# Designing a nanobody against tetratricopeptide repeat protein 12-like isoform X2

The target was tetratricopeptide repeat protein 12-like isoform X2, from Diaphorina citri.

Target sequence: MMYDFMRSVEIDAMRRFEERKARQDIADHFKANGNKAFQSGQYEAALVQYDKAIEQVRDSPVLYTNRALTLLHLQLYDPVLPDCDKALRLDEDNMKAHLYKARAMHNLGQREEAKEYIRELVEKYPTRRKLVENYTQAFEQE

Starting nanobody, numbered sequentially rather than by an antibody scheme: DVQLQESGGGLVQAGGSLRLSCAASGSTSRAYGMGWWRQAPGKEREFVARINNSGNTFLADSVKGRFTISIDSAENTLALQMNRLKPEDTAVYYCFAIVGGFYWGQGTQVTVSS

Folding the sequences together gives this model.
Amino acid sequence: MMYDFMRSVEIDAMRRFEERKARQDIADHFKANGNKAFQSGQYEAALVQYDKAIEQVRDSPVLYTNRALTLLHLQLYDPVLPDCDKALRLDEDNMKAHLYKARAMHNLGQREEAKEYIRELVEKYPTRRKLVENYTQAFEQE
Amino acid sequence: DVQLQESGGGLVQAGGSLRLSCAASGSTSRAYGMGWWRQAPGKEREFVARINNSGNTFLADSVKGRFTISIDSAENTLALQMNRLKPEDTAVYYCFAIVGGFYWGQGTQVTVSS
């Protein structure tokens, strides 16, 4: 009885591991296709591939920041915010997510909110000040 | 979820015109962008045109000046006006919507004869 229970727990653990690995492998395939499309400037195609990757794996900050950046290139700013927020729930120190969020806020007409967000970023991450300031300067013309 | 249904495809002679429509149902009132892709026989799918919820339009270089994309917000209906059609425009045309993910229609065939 004890041995049967422990073996059942071990079999279930192995099954969940193999299922997770399979989803991760599928997500990696779509992510690679998305990266290729993105590098070619085919942002609509990249978006489709990253969406498929996220359907398989929902806890990867990189997939959400990749989709957010793709949406920025497509000038689709509204959906950038929830993608960045998801990435930040997974990794609160994700600088790409912070910067993409500020850029989307700026382009949505939330200019003062974006400026305050950037100011708070510099205060919280003083060693990243040059990165934040350079990125902000690049998108302020948008 | 979002459901998209294309219409208006058919056979047309080169130089002619067609107007495609895409009827949307479900949560499309929250769409951030809508548009059209196409897939020619033996080729990969390619982007044709999109419009965002601010009314800005983006067209592929191969169709600029010939195609116009528009949305009827009262009917929640997407349209693609295709003028000066060429045999190279022969493809299945797919409507798409960006809501929180990417949604596709079933496609409508456009055939341009020489």

Every structure here, and every gain, loss or tie in binding, was computed rather than measured.

## 1. Phenylalanine at 32, leucine at 102

We began with two mutations in the binder: phenylalanine in place of Tyr32, in CDR1, and leucine in place of Phe102, in CDR3. The starting design could not be placed reliably on the target, so neither old residue had contacts to describe.

In this variant, predicted recognition of the target was greatly improved, and it became the running best. Phe32 lay against the target's Asp78 and Pro79. Leu102 rested on the target's helical Leu47, Val48 and Asp51, with a backbone hydrogen bond to Asp51. Leucine probably suited that partly greasy surface, although this variant alone could not separate the two mutations.

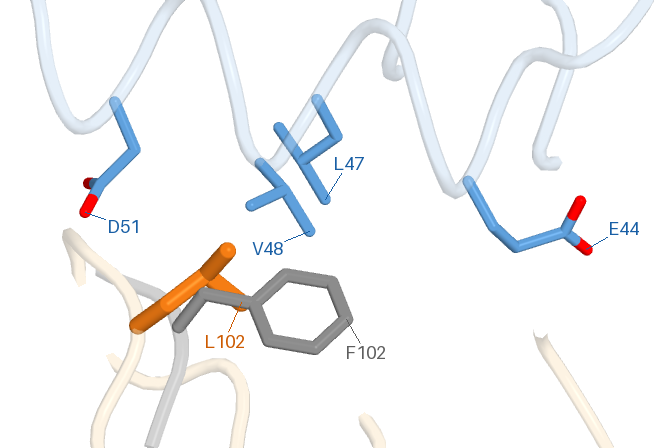
Leucine in place of Phe102 beside target Glu44, Leu47, Val48 and Asp51, with the old side chain gray, the new one orange and target residues blue. Only one of the repeated predictions is pictured each time, with dashes for its possible hydrogen bonds; the text follows the consensus of the predictions, so the two can differ.

## 2. Asparagine at 50

Next came asparagine in place of the binder's Arg50, in CDR2. The arginine formed a salt bridge with the target's Glu44, and both leaned on Leu74 and hydrogen-bonded to its backbone.

Set against the running best, this variant was predicted to underperform badly, and we kept Arg50. No dependable binding arrangement remained. Asparagine is short and uncharged, so it presumably could neither pair with Glu44 nor span the distance to Leu74.

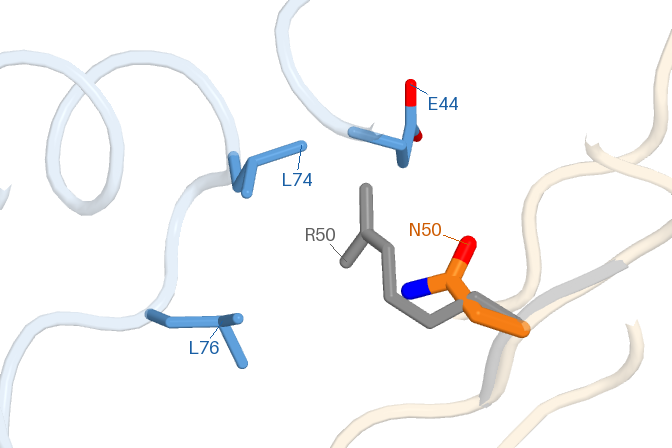
Asparagine in place of Arg50, laid onto the earlier design's pose, with target Glu44, Leu74 and Leu76.

## 3. Lysine at 102

Back in the binder's CDR3, we had lysine in place of Leu102, which sat on the target's Leu47, Val48 and Asp51.

Think of this mutation as a major downgrade to predicted binding. The binder lost its defined position, and leucine stayed. You might have expected lysine to pair with Asp51, but covering the two hydrophobic residues apparently mattered more.

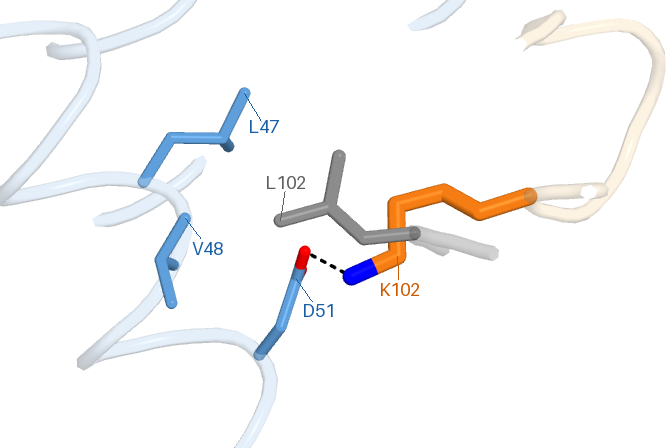
Lysine in place of Leu102, with target Leu47, Val48 and Asp51.

## 4. Arginine at 101

One position earlier in CDR3, we tried arginine in place of Gly101, which only grazed the target's Asp51 and Arg67.

The predictions suggested that this made the binder more potent at binding, and the variant became the running best. Arg101 reached the target's Glu55 and formed a salt bridge. It also came near the target's positively charged Arg58, but the attraction seems to have outweighed that repulsion.

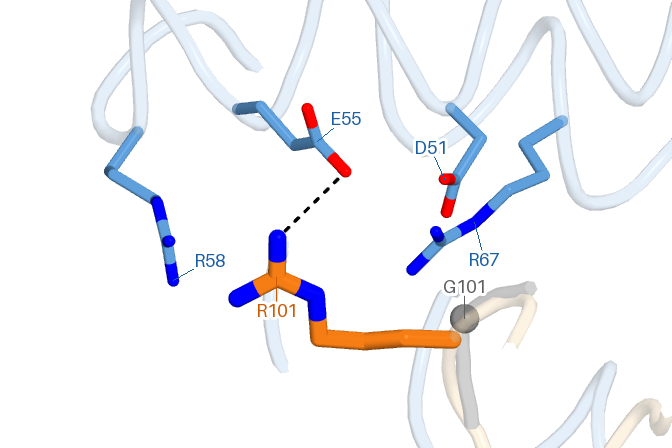
Arginine in place of Gly101, with target Asp51, Glu55, Arg58 and Arg67.

## 5. Aspartate at 102

Then came aspartate in place of the binder's Leu102, still nestled against the target's Leu47, Val48 and Asp51.

In the model, this seemed to hurt binding severely, so it was dropped. No convincing complex emerged. Aspartate would offer little hydrophobic surface and bring a negative charge close to Asp51, and either could have contributed.

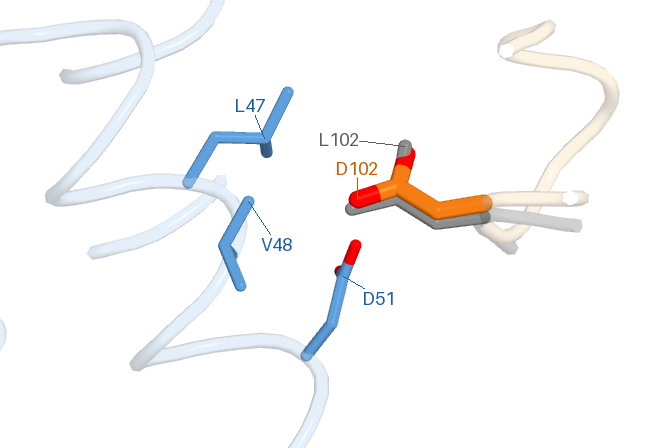
Aspartate in place of Leu102, with target Leu47, Val48 and Asp51.

## 6. Leucine at 101, isoleucine at 102

Here two CDR3 neighbors changed: leucine in place of Arg101, and isoleucine in place of Leu102. The first had paired with the target's Glu55, and the second had covered Leu47, Val48 and Asp51.

When this variant was assessed, its computed binding was far weaker than that of the running best, and neither mutation was kept. Its placement became uncertain. Leucine could not make the salt bridge, but a design with Gly101 had docked without it. Isoleucine, which branches closer to the backbone, may therefore have fitted poorly, though it was not tested alone.

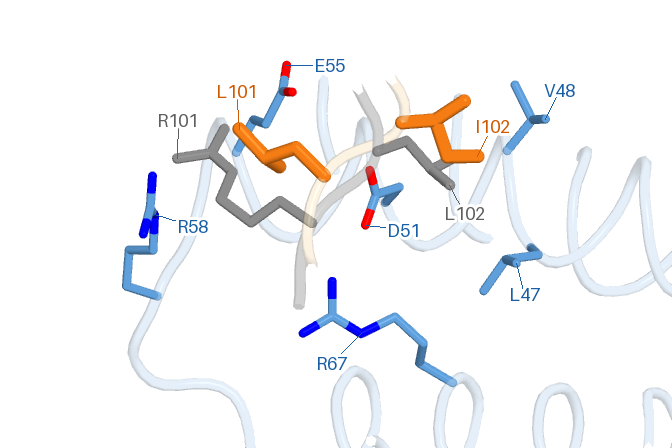
Leucine in place of Arg101 and isoleucine in place of Leu102, with target Leu47, Val48, Asp51, Glu55, Arg58 and Arg67.

## 7. Arginine at 100

We moved to arginine in place of the binder's Gly100, a CDR3 residue that just brushed the target's Arg67.

In this variant, modelled recognition was much poorer than in the running best, and glycine remained. There was no trustworthy structure to inspect. A long, positive side chain may have crowded the loop or been repelled by Arg67.

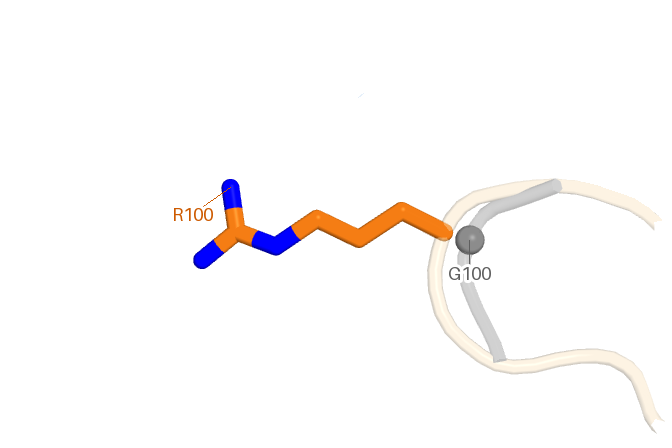
Arginine in place of Gly100, with no target residue near enough to be drawn.

## 8. Leucine at 32, tyrosine at 100

This variant combined leucine in place of the binder's Phe32 with tyrosine in place of Gly100. The phenylalanine had lain against the target's Asp78 and Pro79, while the glycine had scarcely met Arg67.

The pair was predicted to fall far short of the running best and was set aside. The binder no longer settled on the target. Losing a flat ring against proline could have been responsible, as could the added bulk at 100.

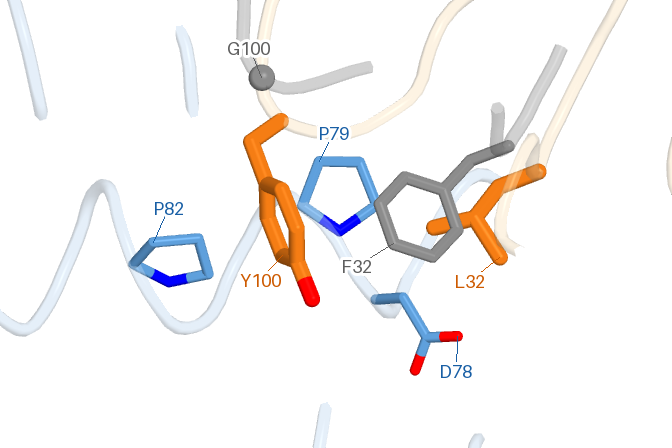
Leucine in place of Phe32 and tyrosine in place of Gly100, with target Asp78, Pro79 and Pro82.

## 9. Leucine at 50, asparagine at 102

Now we had leucine in place of the binder's Arg50, and asparagine in place of Leu102. Arg50 had linked the target's Glu44 and Leu74, and Leu102 had rested on Leu47, Val48 and Asp51.

You can think of these mutations as a steep downgrade in expected binding, and we carried neither forward. No clear docking survived. A charged contact had turned greasy and a greasy one polar, so both were plausible culprits.

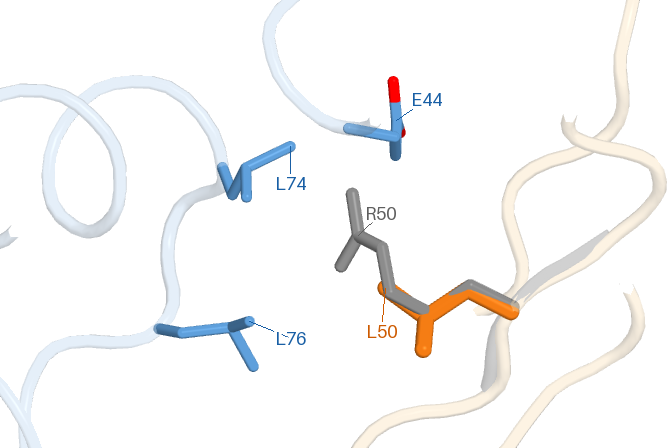
Leucine in place of Arg50, laid onto the earlier design's pose, with target Glu44, Leu74 and Leu76.

## 10. Lysine at 102, beside Arg101

Lysine in place of the binder's Leu102 came up again, this time with Arg101 next door. The leucine still contacted the target's Leu47, Val48 and Asp51.

By prediction, this rendered the binder far less potent than the running best, so Leu102 stayed. Again the binder could not be positioned with confidence. The neighboring arginine apparently could not compensate for a charge on this hydrophobic patch.

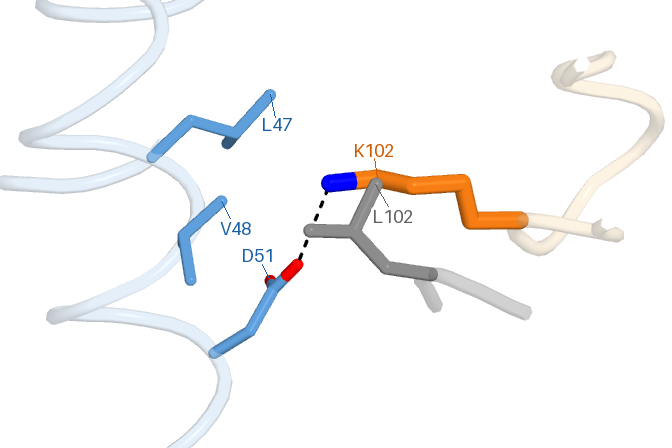
Lysine in place of Leu102, with target Leu47, Val48 and Asp51.

## 11. Proline at 50, methionine at 101

Two binder arginines were replaced together, with proline in place of Arg50 and methionine in place of Arg101. They had formed salt bridges with the target's Glu44 and Glu55, respectively, and Arg50 had also held Leu74.

These mutations seemed to do great harm to computed binding, and both arginines were retained. The model found no stable arrangement. Neither replacement could form a salt bridge, and proline may also have distorted the strand leading into CDR2.

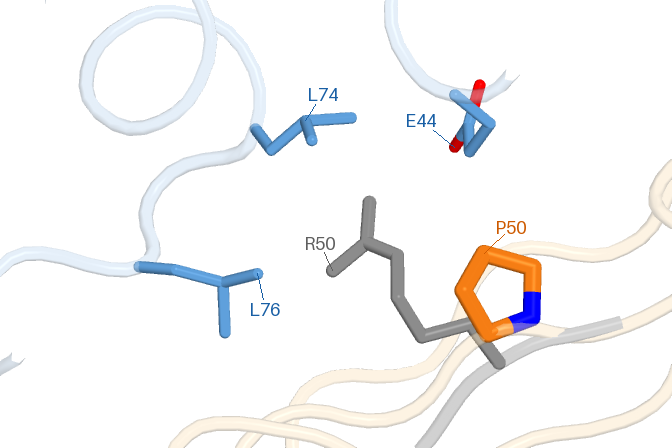
Proline in place of Arg50, laid onto the earlier design's pose, with target Glu44, Leu74 and Leu76.

## 12. Asparagine at 100

We then had asparagine in place of the binder's Gly100, which made only glancing contact with the target's Arg67.

For this variant, predicted binding was stronger than that of the running best, so it took over. Asn100 touched Arg67 just as lightly, and the contacts did not explain the gain. Asparagine tolerates some backbone shapes typical of glycine, so perhaps it preserved the loop's turn while making it less floppy.

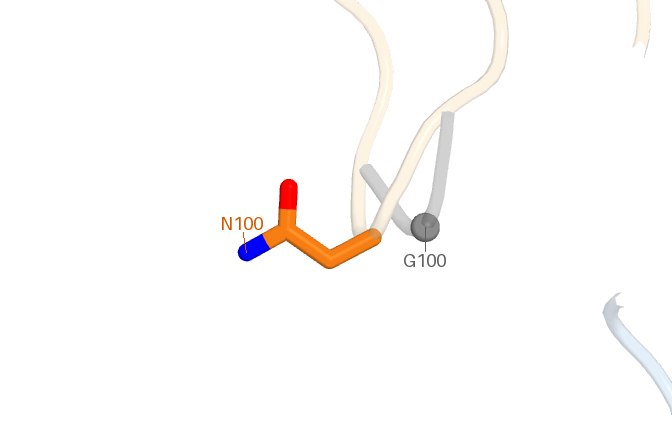
Asparagine in place of Gly100, with no target residue near enough to be drawn.

## 13. Aspartate at 53, leucine at 100

Next were aspartate in place of Asn53, in the binder's CDR2, and leucine in place of Asn100. Asn53 had hydrogen-bonded to the target's Asp78, while Asn100 had skimmed Arg67.

Here predicted recognition was far poorer than in the running best, and both asparagines stayed. No credible complex was left. Aspartate would have set one negative charge against another, and leucine may have been too bulky for the loop, but we could not divide the blame.

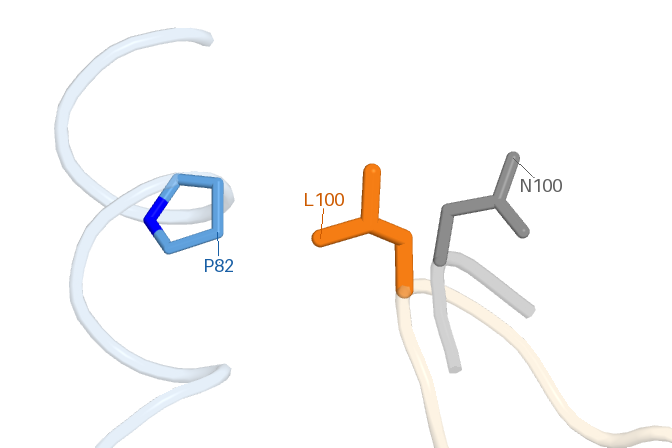
Leucine in place of Asn100, with target Pro82.

## 14. Asparagine at 54, phenylalanine at 98

This variant had asparagine in place of Ser54, in CDR2, and phenylalanine in place of Ile98, in CDR3. The serine had no consistent contact with the target, and the isoleucine touched the target's Leu47.

Together they were predicted to outperform the running best, and both were carried forward. Phe98 kept the contact with Leu47 and also reached the target's Arg67, Leu71 and Pro79, while the binder's Asn100 gained a backbone hydrogen bond to Arg67. Asn54 made no lasting contact. The larger ring filling space between helices was the likelier explanation, although it was not isolated.

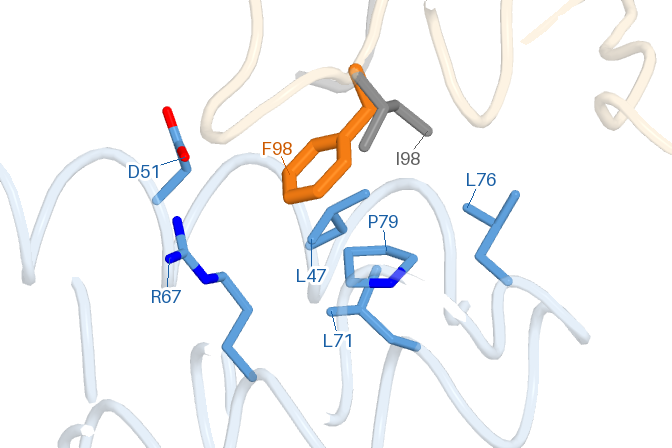
Phenylalanine in place of Ile98, with target Leu47, Asp51, Arg67, Leu71, Leu76 and Pro79.

## 15. Tyrosine at 32

In CDR1 we tried tyrosine in place of Phe32, restoring the binder's original residue where phenylalanine lay against the target's Asp78 and Pro79.

Think of this as a neutral mutation for predicted binding, with the running best keeping Phe32. Tyrosine made the same contacts, and the binder's Arg50 picked up some packing against the target's Glu44. The hydroxyl seemed to matter little. That hinted that Leu102 drove the gain in the first variant, though the surrounding sequence had since changed.

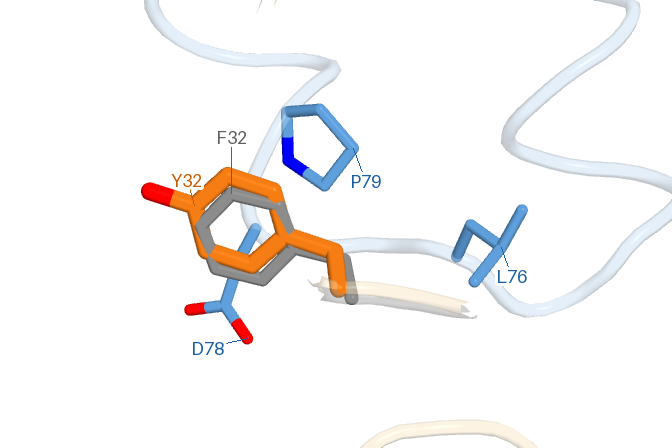
Tyrosine in place of Phe32, with target Leu76, Asp78 and Pro79.

## What this target wants from a binder

The best design overall was variant 14, which carried Phe32, Asn54, Phe98, Asn100, Arg101 and Leu102. It had a confidently modelled interface and was predicted to bind far better than the start.

Final sequence: DVQLQESGGGLVQAGGSLRLSCAASGSTSRAFGMGWWRQAPGKEREFVARINNNGNTFLADSVKGRFTISIDSAENTLALQMNRLKPEDTAVYYCFAFVNRLYWGQGTQVTVSS

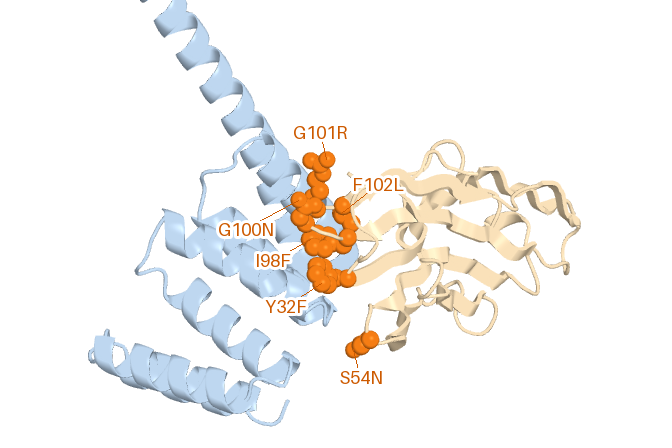
The whole final complex, with the target pale blue, the binder pale orange and side chains that differ from the start as orange spheres.

The predictions favored hydrophobic side chains on the target's helices: leucine at binder position 102 over Leu47 and Val48, and phenylalanine at 98 among Leu47, Arg67, Leu71 and Pro79. At 32, either phenylalanine or tyrosine served against Asp78 and Pro79. The binder's framework contributed too, with Trp37 on Glu44, Ala45 and Val48, Phe47 on Glu44, and Trp104 on Val48.

For polar contacts, the predictions favored the binder's Arg50, joining the target's Glu44 to the Leu74 backbone. Nearby, the binder's Asn52 hydrogen-bonded to the backbone of Leu74 and Gln75, and its Phe58 rested on Gln75. Asparagine was preferred at 100. Arginine helped at 101 when introduced, although its salt bridge to Glu55 was not among the final contacts.

The predictions argued against replacing Arg50, putting either charge at 102, or placing arginine at 100. Other bulky residues at 100, aspartate at 53, and isoleucine or asparagine at 102 also looked risky, but those were only tested alongside other mutations.